The target is a bacterial RidA family protein, and the binder is a nanobody, numbered here sequentially along the chain rather than by an antibody scheme.

Target sequence: MAQARQVFDNLRQTLAAAGCSFGDVVKVTLFLTDVSDRSRINSVRQEHFGASRPASTLVEVSALAVPGAKVEVEAIAVMPS

Starting nanobody: QVQLQESGGGLVQAGGSLKLSCTASGLTSDNIIMGWFRQIARKKREFVASIYVPTGKTNYLDSVKGRFIISRDDAKNTLYLQMNSLKPEDTAVYYCAADPVRGRTVRIGGFEYWGQGTQVTVSS

Predicted starting complex, target first:
Amino acid sequence: MAQARQVFDNLRQTLAAAGCSFGDVVKVTLFLTDVSDRSRINSVRQEHFGASRPASTLVEVSALAVPGAKVEVEAIAVMPS
Amino acid sequence: QVQLQESGGGLVQAGGSLKLSCTASGLTSDNIIMGWFRQIARKKREFVASIYVPTGKTNYLDSVKGRFIISRDDAKNTLYLQMNSLKPEDTAVYYCAADPVRGRTVRIGGFEYWGQGTQVTVSS
């Protein structure tokens, strides 16, 4: 939970730098080292995306590049007019 | 061959001001977001301020709103960050960054181009 909340907070900051919110995201990709965390990650995702329904991919990977990392997220957004 | 070079960092007392500069070269499009990020010791890099070059629209980290002002001089291809009312917690390495935009679509995973950073130290 703590890593997931931090990852989504970082995503919010990067979105803000582009003038975007979570509602502007059209694609999200989640990388987990342990897929049994899926329901916890999904609850944090729902907390941030709310009613938005971007195209979403969640996969398990053997490791992430940062030592000790269990979750990573990236996204594609469309800047509002 | 895109290069970003920061300058203007230094030591300043709390309550003081500094103005950071970032000179850009090699950018081939004006459809870009430019911004400042900072790395506080032993923490992840965090967003500080951005400007969308075509419109001049700005965005700020909440804790710096009203104290920091991002601006750009198009003729000099230079990005500025005016930092006022500085606090010890603003101590960090400040990075200039740029991210090209295609149409209105942005890949959110980090900015594409980064400077080397300039140290800002705010003493109490």

Everything below is computed, not measured: the complexes are predicted structures, and each binding outcome is a judgement drawn from the modelled interface.

What is the expected binding outcome of S50->N? Probably diminished binding, by a plain margin, so the starting design remains the running best. S50 sits in CDR2, where its side chain hydrogen-bonds to the backbone of the target's A17 and also rests against that residue. With N50 the model finds no reliable placement for the nanobody, so there are no new contacts to read. Asparagine is still polar, but it is larger than serine, and the likely problem is a lack of room beside A17.

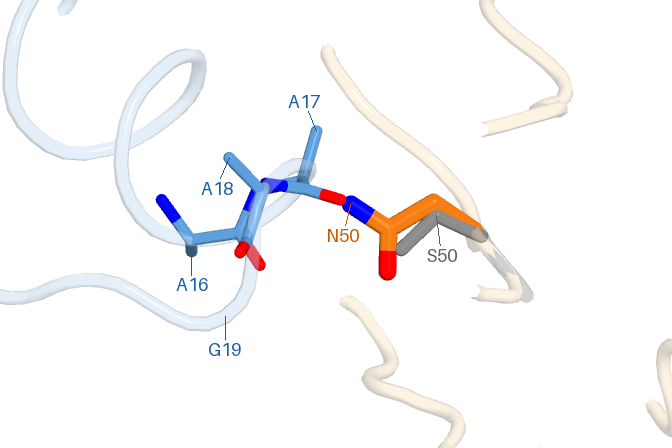
Close-up of S50->N laid onto the earlier design's pose, with the old side chain in gray, the new one in orange and target residues A16, A17, A18 and G19 in blue. Throughout, dashed lines are the polar contacts of just the one model drawn; the text goes by what most predictions agree on, which may be fewer bonds.

Is binding to the target diminished in the I33->L variant? No, it is predicted to be about the same, and the replacement is not carried forward. I33, in CDR1, lies against two nonpolar target residues, A18 and M79. L33 keeps A18 but lets go of M79, and the binder's V106 loses its own contact with A18. Isoleucine and leucine are equally greasy and nearly the same size, which probably explains why so little changes overall despite the reshuffled contacts.

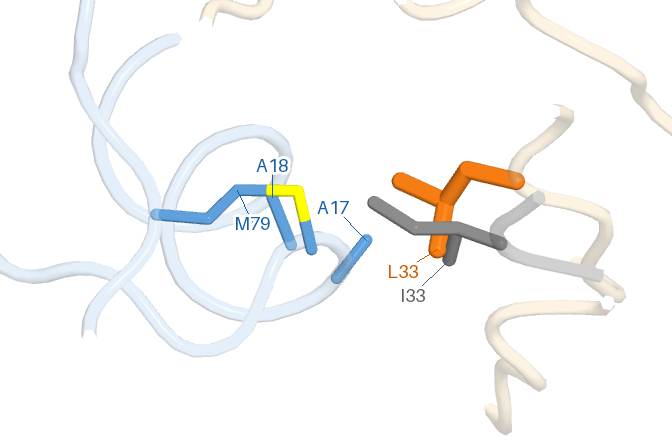
Close-up of I33->L beside target residues A17, A18 and M79.

Is binding preserved, improved, or reduced following G109->Y? Preserved, according to the prediction, with no gain that would displace the running best. G109 is in CDR3 and, having no side chain, only grazes the target's T14. Y109 reaches a different residue, lying against E74. That is a real change of neighbor, yet it buys nothing in the model. Perhaps an aromatic ring gains little from resting against an acidic side chain here.

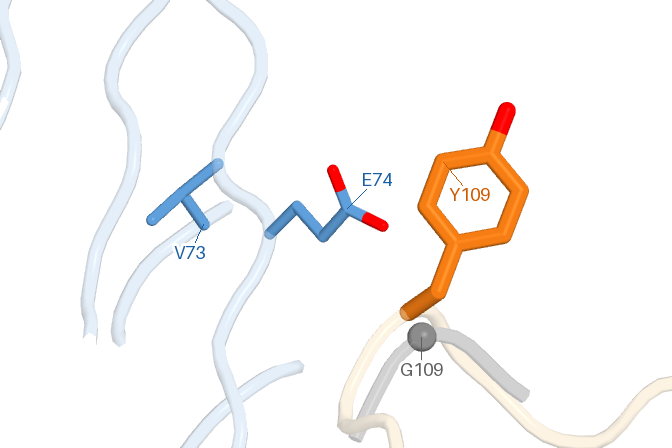
Close-up of G109->Y near target residues V73 and E74.

Does the variant carrying both T105->L and I108->L gain or lose affinity compared with the running best? It is predicted to gain affinity, and it becomes the new running best. Both positions are in CDR3. T105 had only light contact with the target's I76, A77 and V78, whereas L105 settles firmly against I76 and V78. I108 already lay against L11, T14, L15 and A75, with a backbone-to-backbone hydrogen bond to A75. L108 keeps all of that and adds A77. Swapping a partly polar residue for a greasy one beside I76 and V78 is a plausible source of the gain, but the two replacements arrive together, so neither can be given the credit.

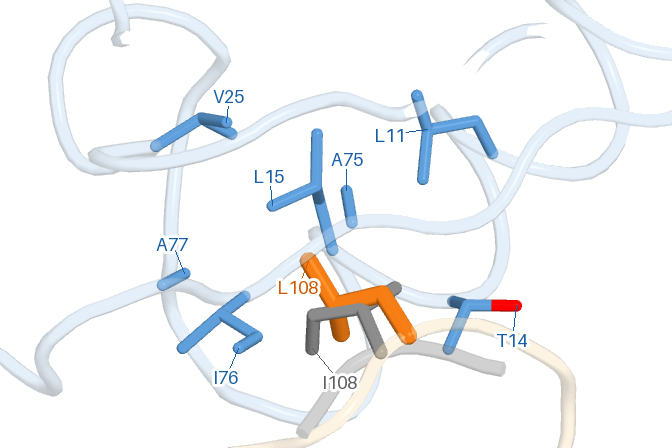
Close-up of I108->L among target residues L11, T14, L15, V25, A75, I76 and A77.

What is the expected binding outcome of V106->A? Probably unchanged binding, so the running best stands. V106, in CDR3, touches A18 and M79 and shares a backbone-to-backbone hydrogen bond with the target's A77. A106 keeps that hydrogen bond and the contact with M79 but gives up A18, and the binder's R104 loses its contact with V78. Alanine is smaller but still nonpolar, and the surviving backbone bond may be enough to hold this stretch of the loop in place.

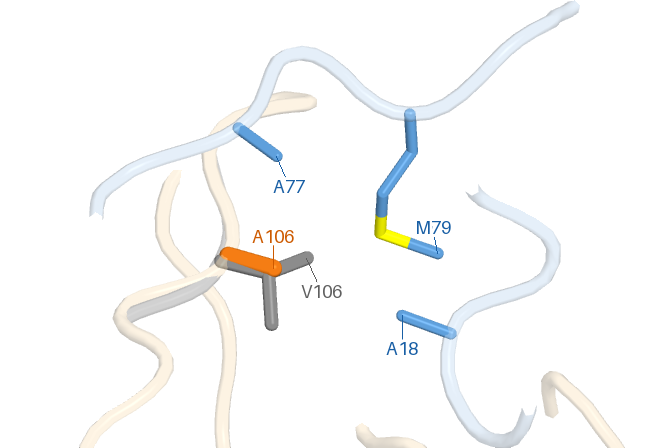
Close-up of V106->A beside target residues A18, A77 and M79.

Is binding diminished in the variant that combines N59->H with V106->R? Yes, and by a large margin in the prediction; the running best is kept. N59, in CDR2, only skims the target at A16, A17, A18 and G19. V106 is the CDR3 residue that touches A18 and M79. With both replaced, the model no longer places the nanobody with any assurance. A long, charged arginine suits the nonpolar surroundings of V106 poorly, which makes it a reasonable suspect, but nothing here separates its effect from that of H59.

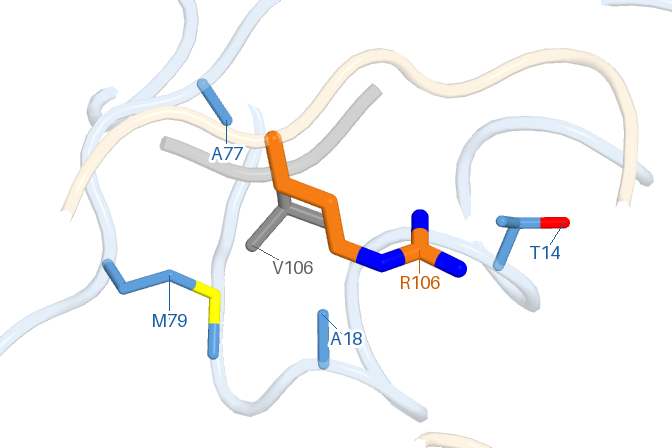
Close-up of V106->R beside target residues T14, A18, A77 and M79.

Is binding preserved, improved, or reduced when L108->F and F111->L are made together? Reduced, the model suggests, and the running best does not change. Both residues are in CDR3. L108 sits among L11, T14, L15, A75 and A77, while F111 lies against T14 and A17. In the double variant the predicted placement becomes unreliable, and no contacts can be trusted for either new side chain. The pair moves an aromatic ring from one position to the other, and from this variant alone it is impossible to say which half does the damage.

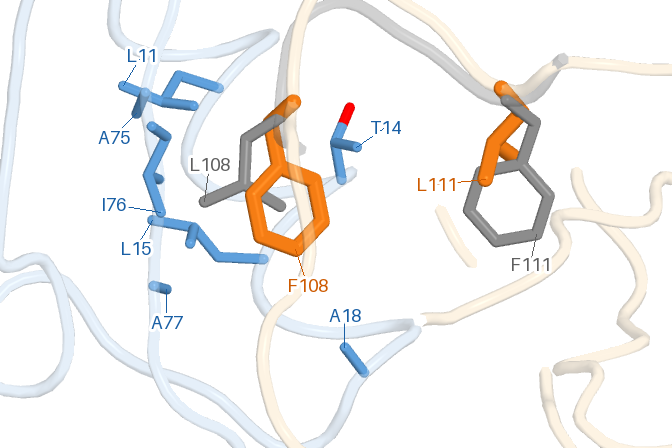
Close-up of L108->F and F111->L among target residues L11, T14, L15, A18, A75, I76 and A77.

Does the R104->K variant gain or lose affinity compared with the running best? Neither; affinity is predicted to be conserved, and R104 stays. This CDR3 residue does several jobs: its side chain hydrogen-bonds to the backbone of the target's M79, its own backbone bonds with M79's backbone, and it rests against V78. K104 retains only the backbone-to-backbone bond. Lysine keeps the positive charge, but the contacts alone don't explain why losing the others costs so little.

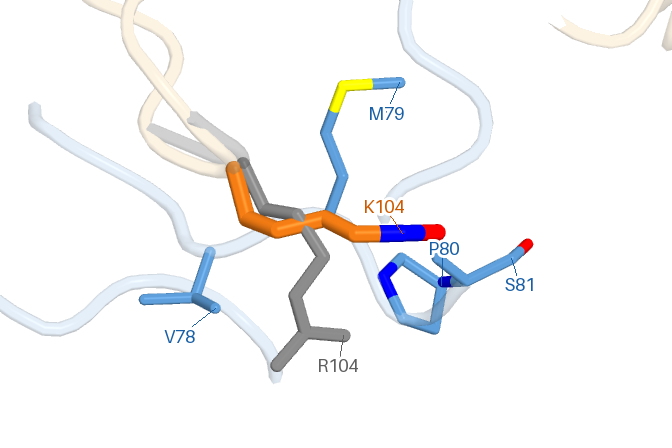
Close-up of R104->K near target residues V78, M79, P80 and S81.

What is the expected binding outcome of Y52->I together with N59->V? Probably unchanged binding, so neither replacement is adopted. Both positions are in CDR2. Y52 lies against the target's M79; I52 does too and adds A18. V59 still only brushes the target, at A16, A17 and G19. Elsewhere, the binder's I33 loses M79 and its L105 loses V78. The modest gain at position 52 seems to be offset by these losses, though the contacts are too mixed to be sure.

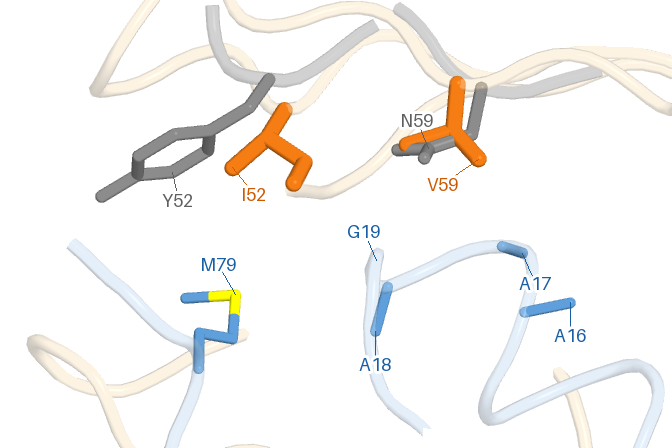
Close-up of Y52->I and N59->V beside target residues A16, A17, A18, G19 and M79.

Is binding diminished in the variant with R104->G and F111->Y? Yes, the prediction falls sharply, and the running best remains in place. R104 supplies the hydrogen bonds to M79 and the contact with V78; F111 lies against T14 and A17. With both changed, the model has no dependable placement to offer. Glycine removes the whole side chain at 104, and tyrosine brings a polar hydroxyl to a position held by a purely nonpolar ring. Either could hurt, and the variant doesn't tell them apart.

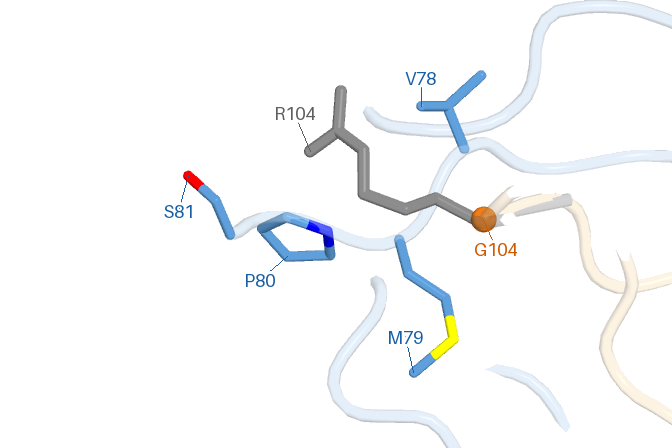
Close-up of R104->G near target residues V78, M79, P80 and S81.

Is binding preserved, improved, or reduced following R107->Y? Preserved, as far as the model can tell, and R107 is retained. In CDR3, R107 makes slight contact with the target's E74 and A75. Y107 touches just as lightly, at A75 and I76, and the binder's L105 loses V78. Arginine's positive charge is a natural partner for acidic E74, but the contact is so slight in this design that giving it up probably matters little.

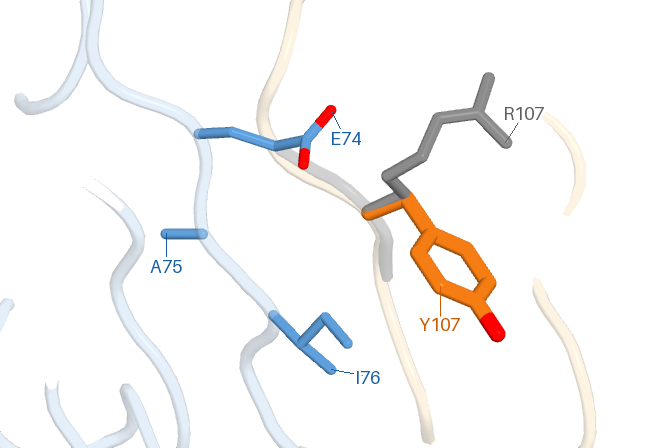
Close-up of R107->Y beside target residues E74, A75 and I76.

Does the L105->G variant gain or lose affinity compared with the running best? It is predicted to lose affinity, plainly though not drastically, and L105 is kept. L105 is the CDR3 leucine resting against I76 and V78. With glycine there, the modelled placement can no longer be relied on. Glycine has no side chain to offer these two greasy residues, and that missing nonpolar contact is the likeliest reason for the drop.

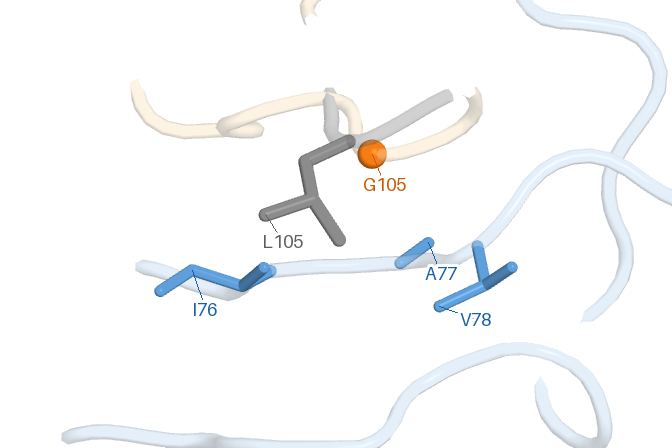
Close-up of L105->G beside target residues I76, A77 and V78.

What is the expected binding outcome of Y52->W? Probably improved binding, and W52 is carried forward in a new running best. The CDR2 tyrosine touched only M79; the tryptophan touches both M79 and S81. Nearby, the binder's R104 picks up S81 and its V106 picks up A77. Tryptophan's larger aromatic surface probably suits the broad, nonpolar side chain of M79.

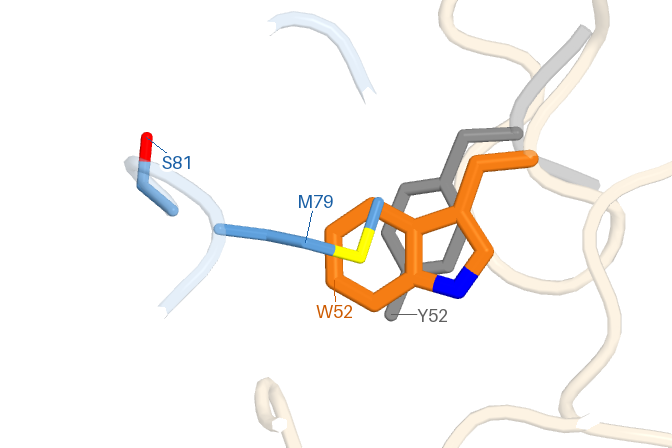
Close-up of Y52->W against target residues M79 and S81.

Is binding diminished when S50->N is tried again, now alongside W52, L105 and L108? Yes, and this time the predicted loss is large; the running best keeps S50. The serine still hydrogen-bonds through its side chain to the backbone of A17 and rests against that residue. As before, N50 leaves the model without a trustworthy placement. The improved surroundings don't rescue it, which fits the idea that the larger side chain is poorly accommodated next to A17.

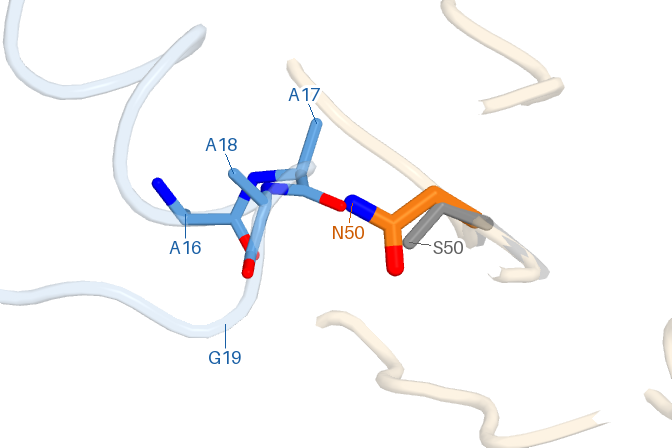
Close-up of S50->N laid onto the earlier design's pose, beside target residues A16, A17, A18 and G19.

Is binding preserved, improved, or reduced following L108->F on its own? Reduced, by a plain margin in the prediction, so L108 stays. Here the placement holds, and the contacts can be read. F108 keeps L11, T14, L15, A75 and A77, retains the backbone-to-backbone bond with A75, and even adds A18. The only listed loss is the binder's V106 letting go of A77. More contacts, then, do not mean a better prediction. The bulkier, rigid ring may simply fit this pocket less comfortably than leucine.

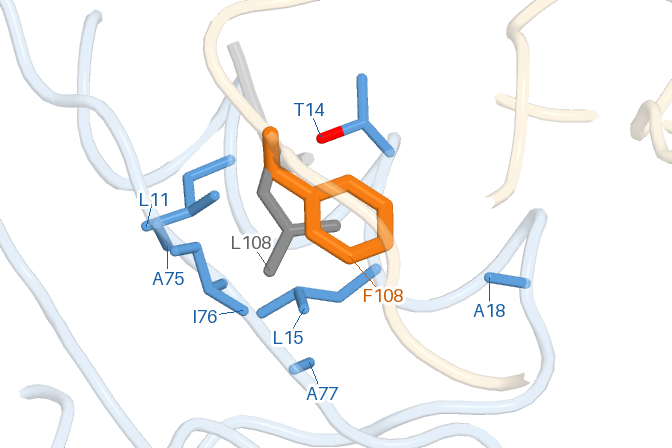
Close-up of L108->F among target residues L11, T14, L15, A18, A75, I76 and A77.

Does the L105->D variant gain or lose affinity compared with the running best? It is predicted to lose a great deal, and L105 is kept. Leucine at this CDR3 position lies against I76 and V78. With D105, no credible placement emerges from the model. Aspartate is smaller and negatively charged, and setting a charge against two greasy side chains is unfavorable, which is probably why the result is so poor.

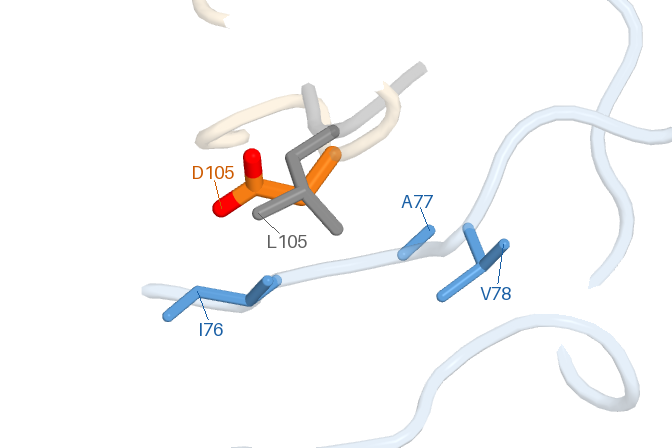
Close-up of L105->D beside target residues I76, A77 and V78.

What is the expected binding outcome of S50->T? Probably diminished binding, plainly so, and the serine remains. T50 preserves both of S50's interactions: the side-chain hydrogen bond to A17's backbone and the contact with A17 itself. What disappears is the contact between the binder's I33 and M79. Threonine is only slightly bigger than serine, so even a little extra bulk in CDR2 may be enough to disturb the neighbors.

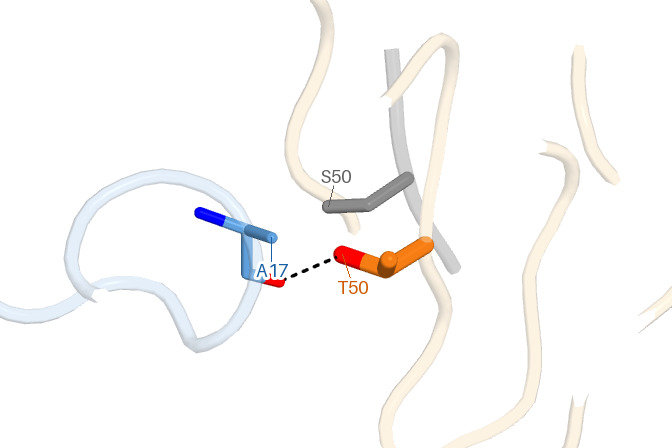
Close-up of S50->T beside target residue A17.

Is binding diminished in the G110->T variant? No; it is predicted to be greatly enhanced, and T110 joins the running best. Yet G110, in CDR3, only grazes the target's T14, and T110 does no more. The differences lie elsewhere. The binder's framework residue F37 gains Q13 and A17, and F47 gains Q13, while L108 gives up L11, A75 and A77. The nanobody appears to lean more on its framework, but these contacts don't explain why the improvement is so large.

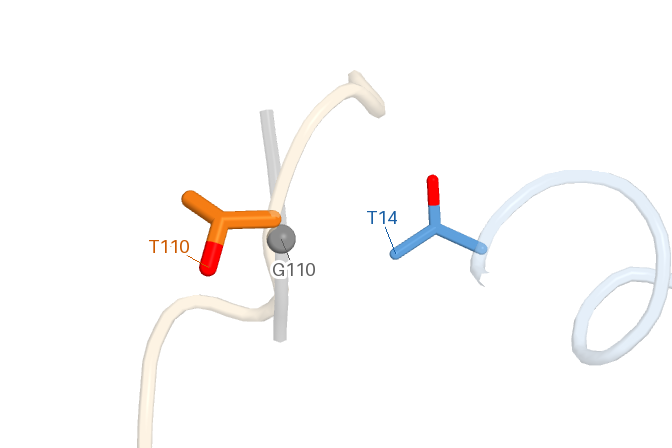
Close-up of G110->T near target residue T14.

That variant is the overall best, and its prediction is far stronger than the starting design's. It carries four replacements: Y52->W, T105->L, I108->L and G110->T.

Final nanobody: QVQLQESGGGLVQAGGSLKLSCTASGLTSDNIIMGWFRQIARKKREFVASIWVPTGKTNYLDSVKGRFIISRDDAKNTLYLQMNSLKPEDTAVYYCAADPVRGRLVRLGTFEYWGQGTQVTVSS

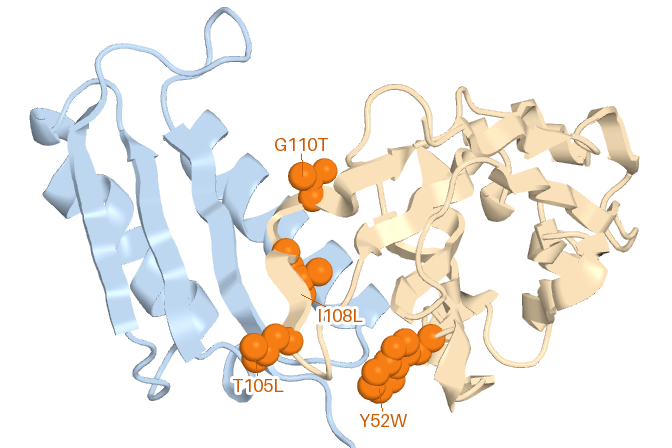
The whole final complex, with the target in pale blue, the binder in pale orange and the side chains that differ from the start shown as orange spheres.

What does this target want from a binder? The predictions favor a mostly nonpolar CDR3 laid along the strand from A75 to V78, tied down by backbone hydrogen bonds to A75, A77 and M79. Position 105 should be greasy, since glycine and aspartate both fare worse than leucine against I76 and V78. Position 108 favors leucine over phenylalanine, even though the ring makes plenty of contacts. Position 106 tolerates valine or alanine; arginine looks risky there, though it was only tried alongside N59->H.

In CDR2, position 50 needs a small polar side chain that can reach A17's backbone, and serine is predicted to beat both threonine and asparagine. Position 52 favors tryptophan against M79. At 104, arginine and lysine are predicted to perform alike, while glycine was tested only together with F111->Y, so its own cost is unknown. F111 is best left alone, because both variants that changed it did worse, though each changed a second residue too. Positions 33, 107 and 109 look forgiving of the single replacements tried.

The framework matters as well: in the final model F37 and F47 cover Q13 and A17, and K44 forms a salt bridge with D9. Above all, the predictions favor avoiding charge beside I76 and V78 and extra bulk beside A17. Threonine at 110 is worth keeping, even without a clear explanation for its benefit.